User: The target is the bacillithiol system redox-active protein YtxJ from an Acidobacteriota bacterium, possibly a single domain of it, and the binder is a nanobody.

Target sequence: MVHRVSNTIVTLLQGPSELMVLDSAEVLEDAIATSEERLVLLFKHSVTCGTSAQAYDELLGHLSTGQHTTQYVIVTVQTHRDLSDAVAARFKVRHETPQTLLIHKGQVVWEASHFSVTAETIKSAIDRYAPNRSMA

Starting design: QVQLVETGGGLVQPGGSLRLSCTASGFNFSFYAMTWYRQAPGKQRELVAVINASGNKTNYTDSVRGRFTISRDNTKNMVYLQMNSLKPEDTAVYYCNVLFFPSWGQGTQVTVSS

Predicted complex (target, then binder):
């Protein structure tokens, strides 16, 4: 079986960072608080899983499409299993990797896992749930 | 356990060359783009170069373009940085990693002194 590999050239991100590494409970609490004002997208990543590497590449592709008001957070399950479990418990969602959770006002409003994690589905979800997107 | 081990740093005169190496383990190395970062004293860690998973696409920060070359060997789980025409402003601790991975190696010191 041919695994998909990351072929995305990552643009060098030198401006304000909208992506945070979830490495403490404080970062998780800050992300939840931020979700009161703007969307937070949390990505659960497994570094030993080919599907998760593909999803990771999709997320990087999305991030490279310009300035975003969404806050992005990544948790790596091999290094921070306790935080990954805390996310699942806090939001009452089944743990998956790869998995994206879109959080607004402390609640998950959209979830995608496995092959559903694409730059296109992420963009569509953000457009749908953004605070000024309710024109539909 | 993700491990990144950087080697090849040293003291060199301006205009000199060095080749850095990075050995990676604990993750599926061939699935990921790899990066070199550097951190000068008192400054934030900055991206220097990136190479995609297959090794056929690269990019560089402007200050090193044309002088540094990133490469990889997926059979050995290694990534390299060939540094030519070194300048004092290239002095830093150099690190390899995958973008946004939380684990870091100790880095390797490059010192370019006039």
């Amino acid at each position: 079986m041919v695994h998909r590999v990351s072929n995305t050239i990552v643009t060098l991100l030198q401006g304000p960072s909208e992506l945070m590494v979830l490495d403490s409970a404080e970062v998780l609490e800050d992300a939840i608080a931020t979700s009161e004002e703007r969307l937070v997208l949390l990505f659960k990543h497994s570094v030993t899983c080919g599907t998760s590497a593909q999803a990771y590449d999709e997320l990087l592709g999305h991030l490279s499409t310009g300035q975003h008001t969404t806050q992005y957070v990544i948790v790596t399950v091999q290094t921070h299993r306790d935080l990954s479990d805390a996310v699942a418990a806090r939001f009452k969602v089944r743990h998956e990797t790869p998995q994206t959770l879109l959080i607004h006002k402390g609640q998950v409003v959209w979830e995608a896992s496995h092959f559903s994690v694409t730059a296109e589905t992420i963009k569509s979800a953000i457009d749908r749930y953004a605070p000024n997107r309710s024109m539909a | 356990q993700v491990q990144l081990v950087e080697t090849g740093g040293g003291l060199v005169q301006p205009g000199g060359s060095l080749r850095l190496s990075c050995t990676a383990s604990g993750f599926n190395f061939s699935f990921y783009a790899m990066t070199w970062y550097r951190q000068a004293p008192g400054k934030q860690r900055e991206l220097v170069a990136v190479i995609n998973a297959s090794g056929n696409k690269t990019n560089y920060t402007d200050s090193v373009r044309g002088r540094f070359t990133i490469s990889r060997d997926n059979t050995k789980n290694m990534v390299y940085l060939q540094m030519n025409s070194l300048k004092p402003e290239d002095t830093a601790v150099y690190y390899c990693n995958v973008l946004f991975f939380p684990s870091w190696g100790q880095g390797t010191q490059v010192t370019v002194s006039s």

How does this design sit on the target?

Reply: All structures and changes in binding here come from prediction, not measurement. Numbering runs sequentially along each chain, without an antibody scheme.

In the binder's CDR1, F27 lies against target V47, and F31 against H3, V5, G50 and A53. Y32 hydrogen-bonds to target H45 and touches A53 and Y56. In CDR2, N52 hydrogen-bonds to target N7, while framework L47 meets target L12.

In CDR3, V98 rests on target Y56, to which the L99 backbone hydrogen-bonds. F100 contacts target L19 and L60, F101 meets V47, and P102 lies across T76, T79 and H80.

User: What do F31->T in CDR1 and S54->L in CDR2 do together?

Reply: Predicted affinity falls, and the mutant has no reliable pose. Threonine may be too small to fill the place of F31 by target V5 and A53, while S54 only grazes target N7. The two effects cannot be separated here, and the start remains the working design.

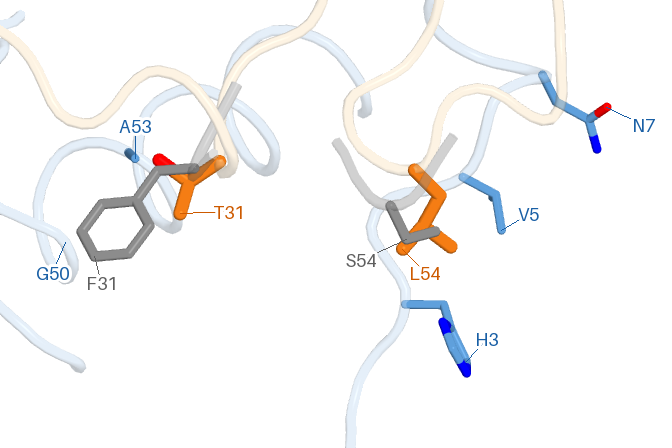
F31->T and S54->L near target H3, V5, N7, G50 and A53, with old side chains gray, new ones orange and target residues blue. The close-ups each come from a single predicted structure, whose polar contacts are dashed; only those that persist from model to model count as bonds in the text.

User: What about N28->I in CDR1?

Reply: This is expected to be a much stronger binder. N28 only brushes the target loop of V47, T48 and C49, whereas I28 rests against T48 and forms a backbone-to-backbone hydrogen bond with V47. The branched, nonpolar side chain probably helps seat the two loops together. Elsewhere, binder V2 gains target T79, and N59 touches target L13 and hydrogen-bonds to the V10 backbone. I28 joins the working design.

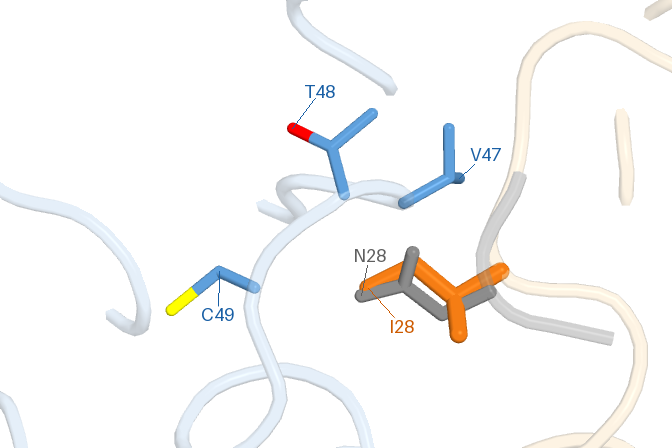
N28->I beside target V47, T48 and C49.

User: And I28->A with L99->V in CDR3?

Reply: The pair is predicted to be severely damaging, with no dependable pose. Alanine removes most of the side chain that meets target T48. Valine shortens a residue that touches target I9 and bonds through its backbone to Y56. Either could be responsible, and neither is kept.

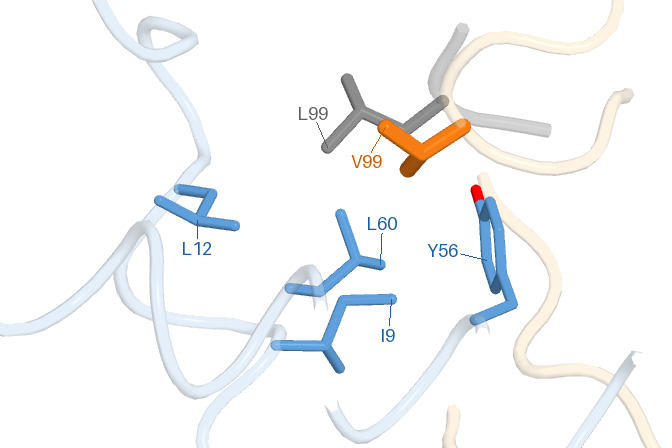
L99->V among target I9, L12, Y56 and L60.

User: How does G26->F in CDR1 fare with T58->K in CDR2?

Reply: Predicted affinity falls sharply, so both are dropped. F26 skims target V47 and T48 just as glycine does, and K58 loses threonine's faint contact with V10. Binder F101 gains target T76 and T79, but V2 leaves T79, and I28 loses both its hydrogen bond and T48. Replacing glycine may distort CDR1, though K58 could contribute.

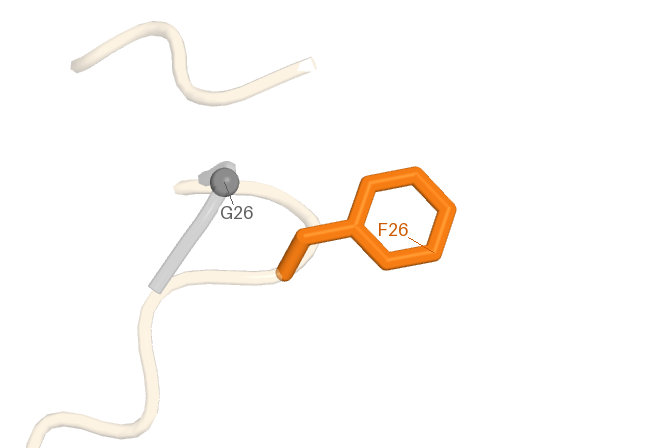
G26->F, with no target residue near enough to draw.

User: What happens with F31->Q and F100->D?

Reply: A far weaker binder is expected, and no pose is trustworthy. In the working design, F31 touches target M1, G50 and A53, while CDR3's F100 sits among P16, L19, L60 and I74. Burying a charge in that greasy patch is probably costly, but the effect of glutamine is not separated from it. Both are discarded.

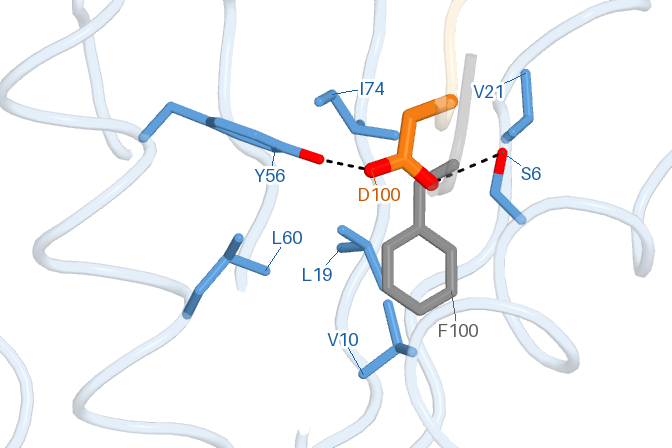
F100->D with target S6, V10, L19, V21, Y56, L60 and I74.

User: What does N56->D in CDR2 do?

Reply: It is predicted to be tolerated, with essentially no change. Neither residue keeps a lasting contact with the target, which may be why the charge matters little. The working design stays as it is.

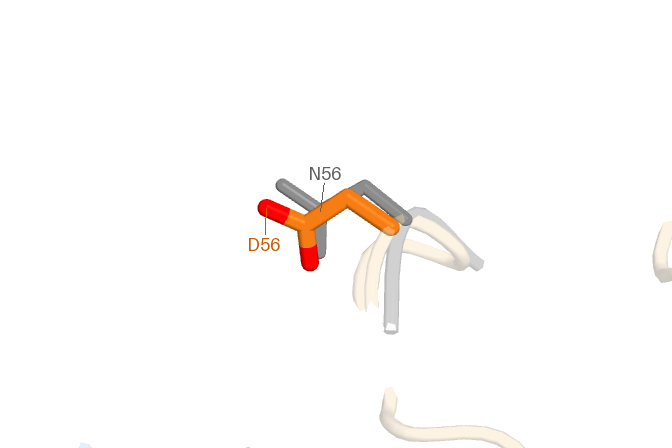
N56->D, with no target residue close enough to show.

User: And F31->T on its own?

Reply: Predicted affinity falls. Phenylalanine reaches target M1, G50 and A53, but threonine only grazes A53. Binder I28 gains target C49, while V2 loses T79 and V50 loses V10. A short, partly polar side chain seems a poor match for this helical surface, and it is not retained.

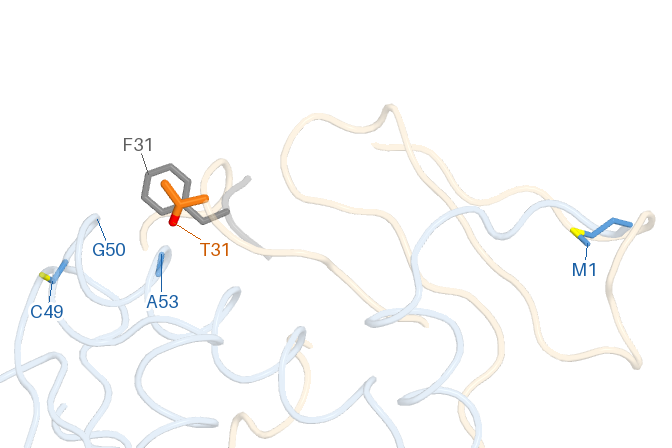
F31->T near target M1, C49, G50 and A53.

User: What about F100->V?

Reply: That is predicted to be highly damaging, leaving no credible pose. Valine is nonpolar too, but probably cannot span target P16, L19, L60 and I74 as the ring does. Size seems to matter along with hydrophobicity, and F100 stays.

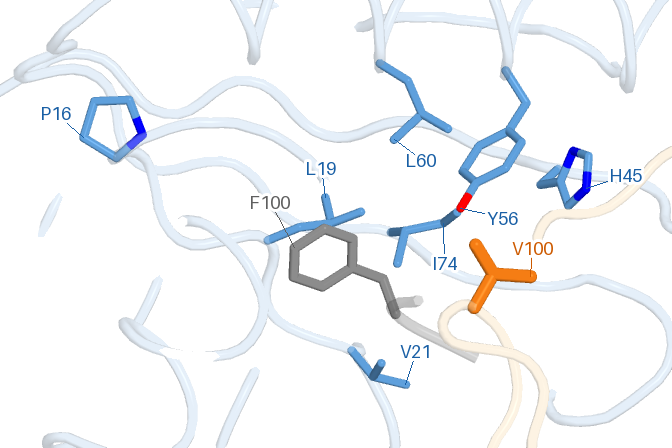
F100->V with target P16, L19, V21, H45, Y56, L60 and I74.

User: How does K57->M in CDR2 fare?

Reply: Predicted affinity is about unchanged. Lysine touches and hydrogen-bonds to target N7. Methionine keeps the touch, gives up the bond and adds V10, while binder V2 loses target T79. The gains and losses may cancel, and the substitution is not adopted.

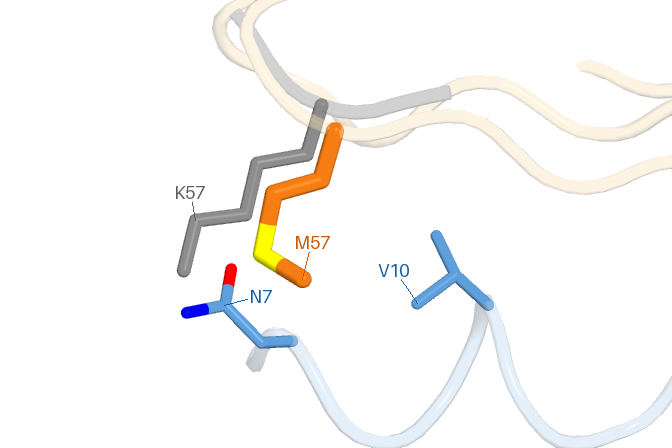
K57->M beside target N7 and V10.

User: And F31->L?

Reply: The mutant is expected to be a stronger binder. Leucine keeps target A53 but gives up M1 and G50. Binder I28 gains target C49, and N59 loses its links to V10 and L13. The contacts do not readily explain the gain, especially as the C49 contact also appears with threonine. Perhaps leucine offers enough nonpolar bulk while fitting more easily than a ring. L31 enters the working design.

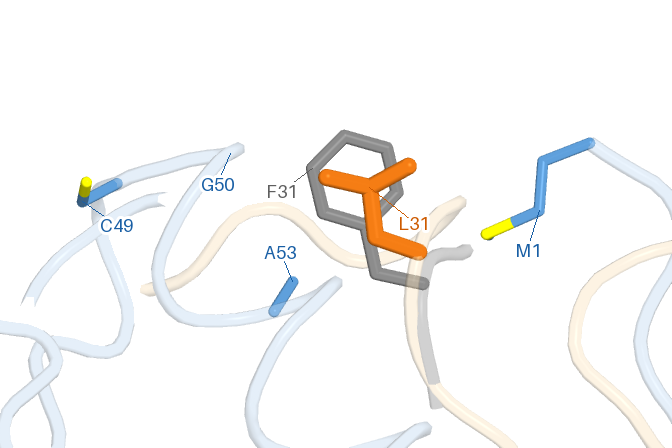
F31->L near target M1, C49, G50 and A53.

User: What does G26->S do?

Reply: Predicted affinity falls and the pose shifts. Glycine skims target V47 and T48, and serine only T48. Binder V2, F100 and F101 gain target Q78, V21 and T76 respectively, but I28 loses its hydrogen bond to V47 and its contacts with T48 and C49. Since I28 also lets go in the F26 mutant, CDR1 may need glycine's backbone freedom. G26 stays.

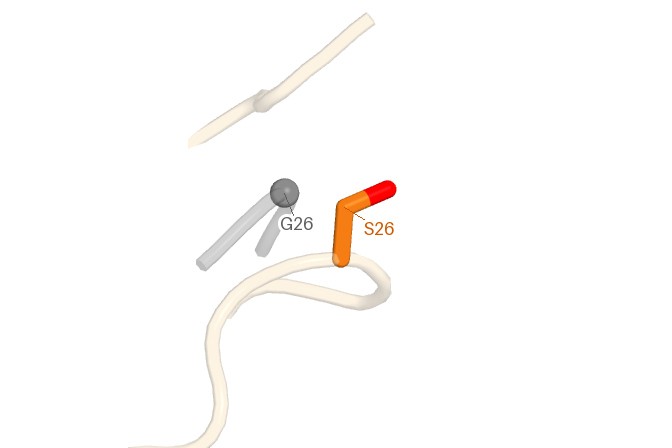
G26->S, with no target residue within drawing range.

User: What about G26->H with A33->I, both in CDR1?

Reply: Together they are predicted to be very damaging. H26, like glycine, hardly reaches target V47 and T48. A33 rests against target I9, whereas I33 only brushes V5, I9 and L60. The binder shifts, bringing N52 onto target V5 and N59 onto I9 and L13. Lost flexibility or added bulk could be the cause, and neither substitution is kept.

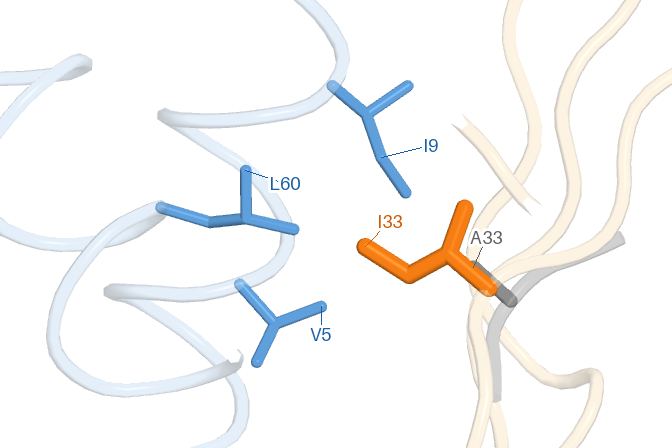
A33->I near target V5, I9 and L60.

User: And F100->S?

Reply: Predicted affinity drops steeply, and no convincing pose remains. Small, polar serine presumably leaves target L19 and L60 without the cover that the ring provides. As with valine and aspartate, the working design keeps phenylalanine.

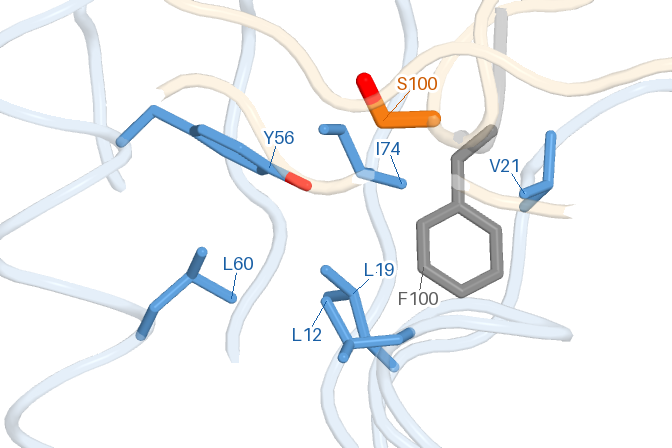
F100->S with target L12, L19, V21, Y56, L60 and I74.

User: What happens with F27->L and I28->N in CDR1?

Reply: This is expected to be a much weaker binder, with no reliable placement. The ring against target V47 is gone, as is the isoleucine that meets T48 and C49 and bonds to the V47 backbone. Undoing N28->I probably accounts for some of the loss, but the share due to L27 is unknown. Both are dropped.

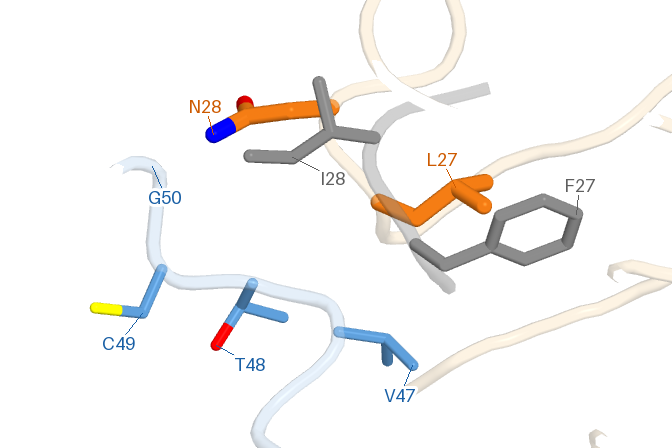
F27->L and I28->N by target V47, T48, C49 and G50.

User: How do K57->I and N59->Y in CDR2 fare?

Reply: The pair is predicted to be advantageous. Position 57 stays peripheral, with lysine grazing target S6 and N7, and isoleucine H3 and S6. N59 scarcely reaches target V10, but Y59 lies against it and hydrogen-bonds to Q14. Binder L99 also gains target I9. Tyrosine's ring and hydroxyl plausibly suit a helix with both nonpolar and polar residues, though neither substitution is tested alone. Both are carried forward.

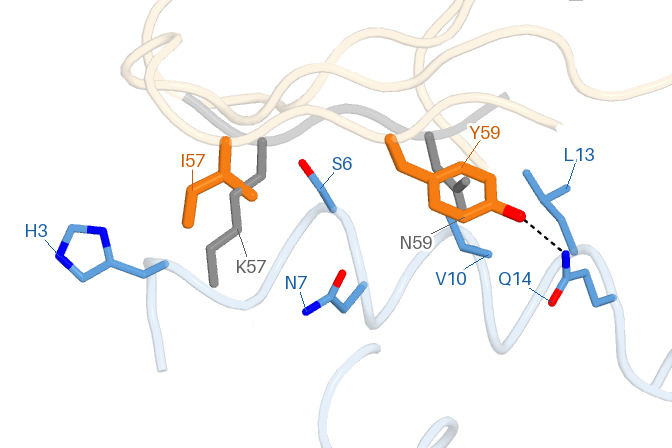
K57->I and N59->Y along target H3, S6, N7, V10, L13 and Q14.

User: What about A33->F?

Reply: Predicted affinity falls a long way. Alanine only brushes target I9 in this design, while phenylalanine presses against V5 and L60. Binder P102 trades target T76 for V21, L99 loses L12, and Y59 loses its hydrogen bond to Q14. The ring may act as a wedge that disturbs other contacts, consistent with the I33 mutant. A33 stays.

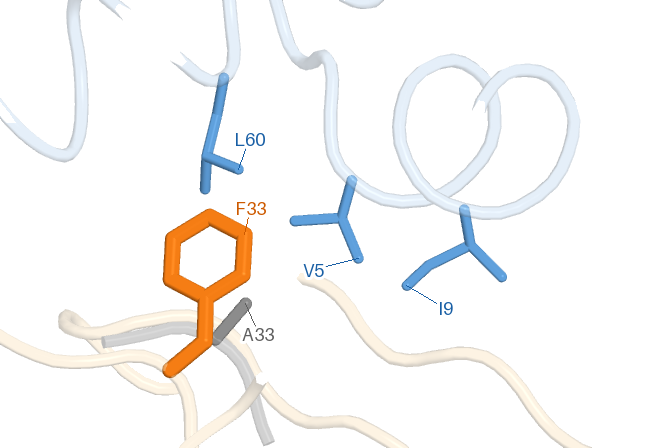
A33->F near target V5, I9 and L60.

User: And Y32->T in CDR1 with V50->D in CDR2?

Reply: They are predicted to be heavily damaging, and the pose becomes uncertain. Threonine likely cannot reproduce tyrosine's hydrogen bond to target H45 or its reach to A53 and Y56. Aspartate puts a charge where valine meets target I9. Either might be enough, and neither is retained.

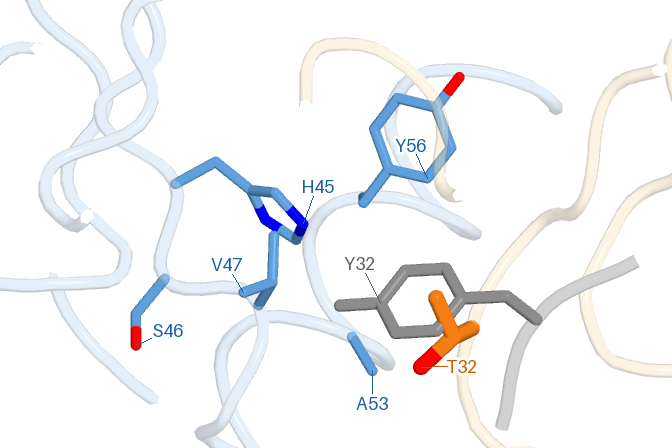
Y32->T with target H45, S46, V47, A53 and Y56.

User: What do N56->D and L99->P do together?

Reply: Predicted affinity rises, and both join the working design. Binder position 56 still has no lasting target contact. L99 touches target I9, L12 and L13, while P99 keeps only L13, along with the backbone hydrogen bond to target Y56. The contacts do not explain the gain, but proline may hold CDR3 in a suitable shape. The earlier neutral result for N56->D points toward proline, although that comes from a different background.

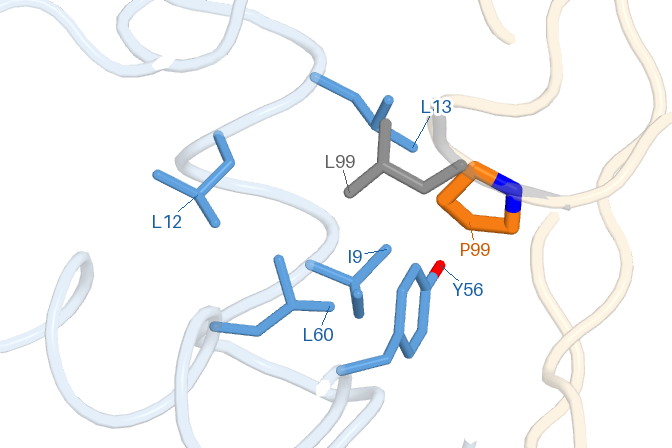
L99->P among target I9, L12, L13, Y56 and L60.

User: Which design is best overall?

Reply: The one carrying N28->I, F31->L, N56->D, K57->I, N59->Y and L99->P. It is expected to be a much stronger binder than the start, and its interface is modelled with confidence.

Final design: QVQLVETGGGLVQPGGSLRLSCTASGFIFSLYAMTWYRQAPGKQRELVAVINASGDITYYTDSVRGRFTISRDNTKNMVYLQMNSLKPEDTAVYYCNVPFFPSWGQGTQVTVSS

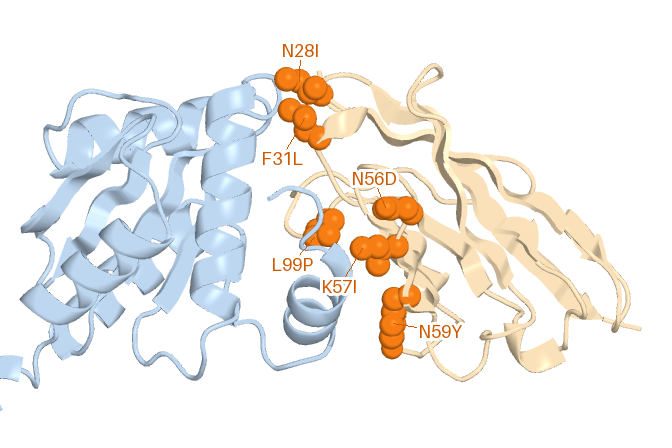
The whole final complex, with the target pale blue, the binder pale orange and side chains that differ from the start as orange spheres.

User: What does this target want from a binder?

Reply: The predictions favor a largely nonpolar interface with a few well-placed hydrogen bonds. In CDR3, they favor the large ring of F100 against target L12, L13, L19 and L60. Beside it, P99 keeps the backbone bond to target Y56, while F101 meets V47 and P102 covers T76, T79 and H80.

In CDR1, they favor branched, nonpolar I28 on the target loop from V47 to C49, and medium-sized, nonpolar L31 against A53. F27 on target V47 and Y32 on H45 also appear worth keeping, though each is only replaced as part of a pair. In CDR2, the favored combination sets I57 by target V5 and Y59 by V10, while position 56 accepts asparagine or aspartate.

The predictions disfavor replacing binder G26, enlarging A33, putting threonine at 31, and putting anything small or charged at 100. Extra contacts are no guarantee of higher predicted affinity, particularly when they come at the expense of an existing hydrogen bond.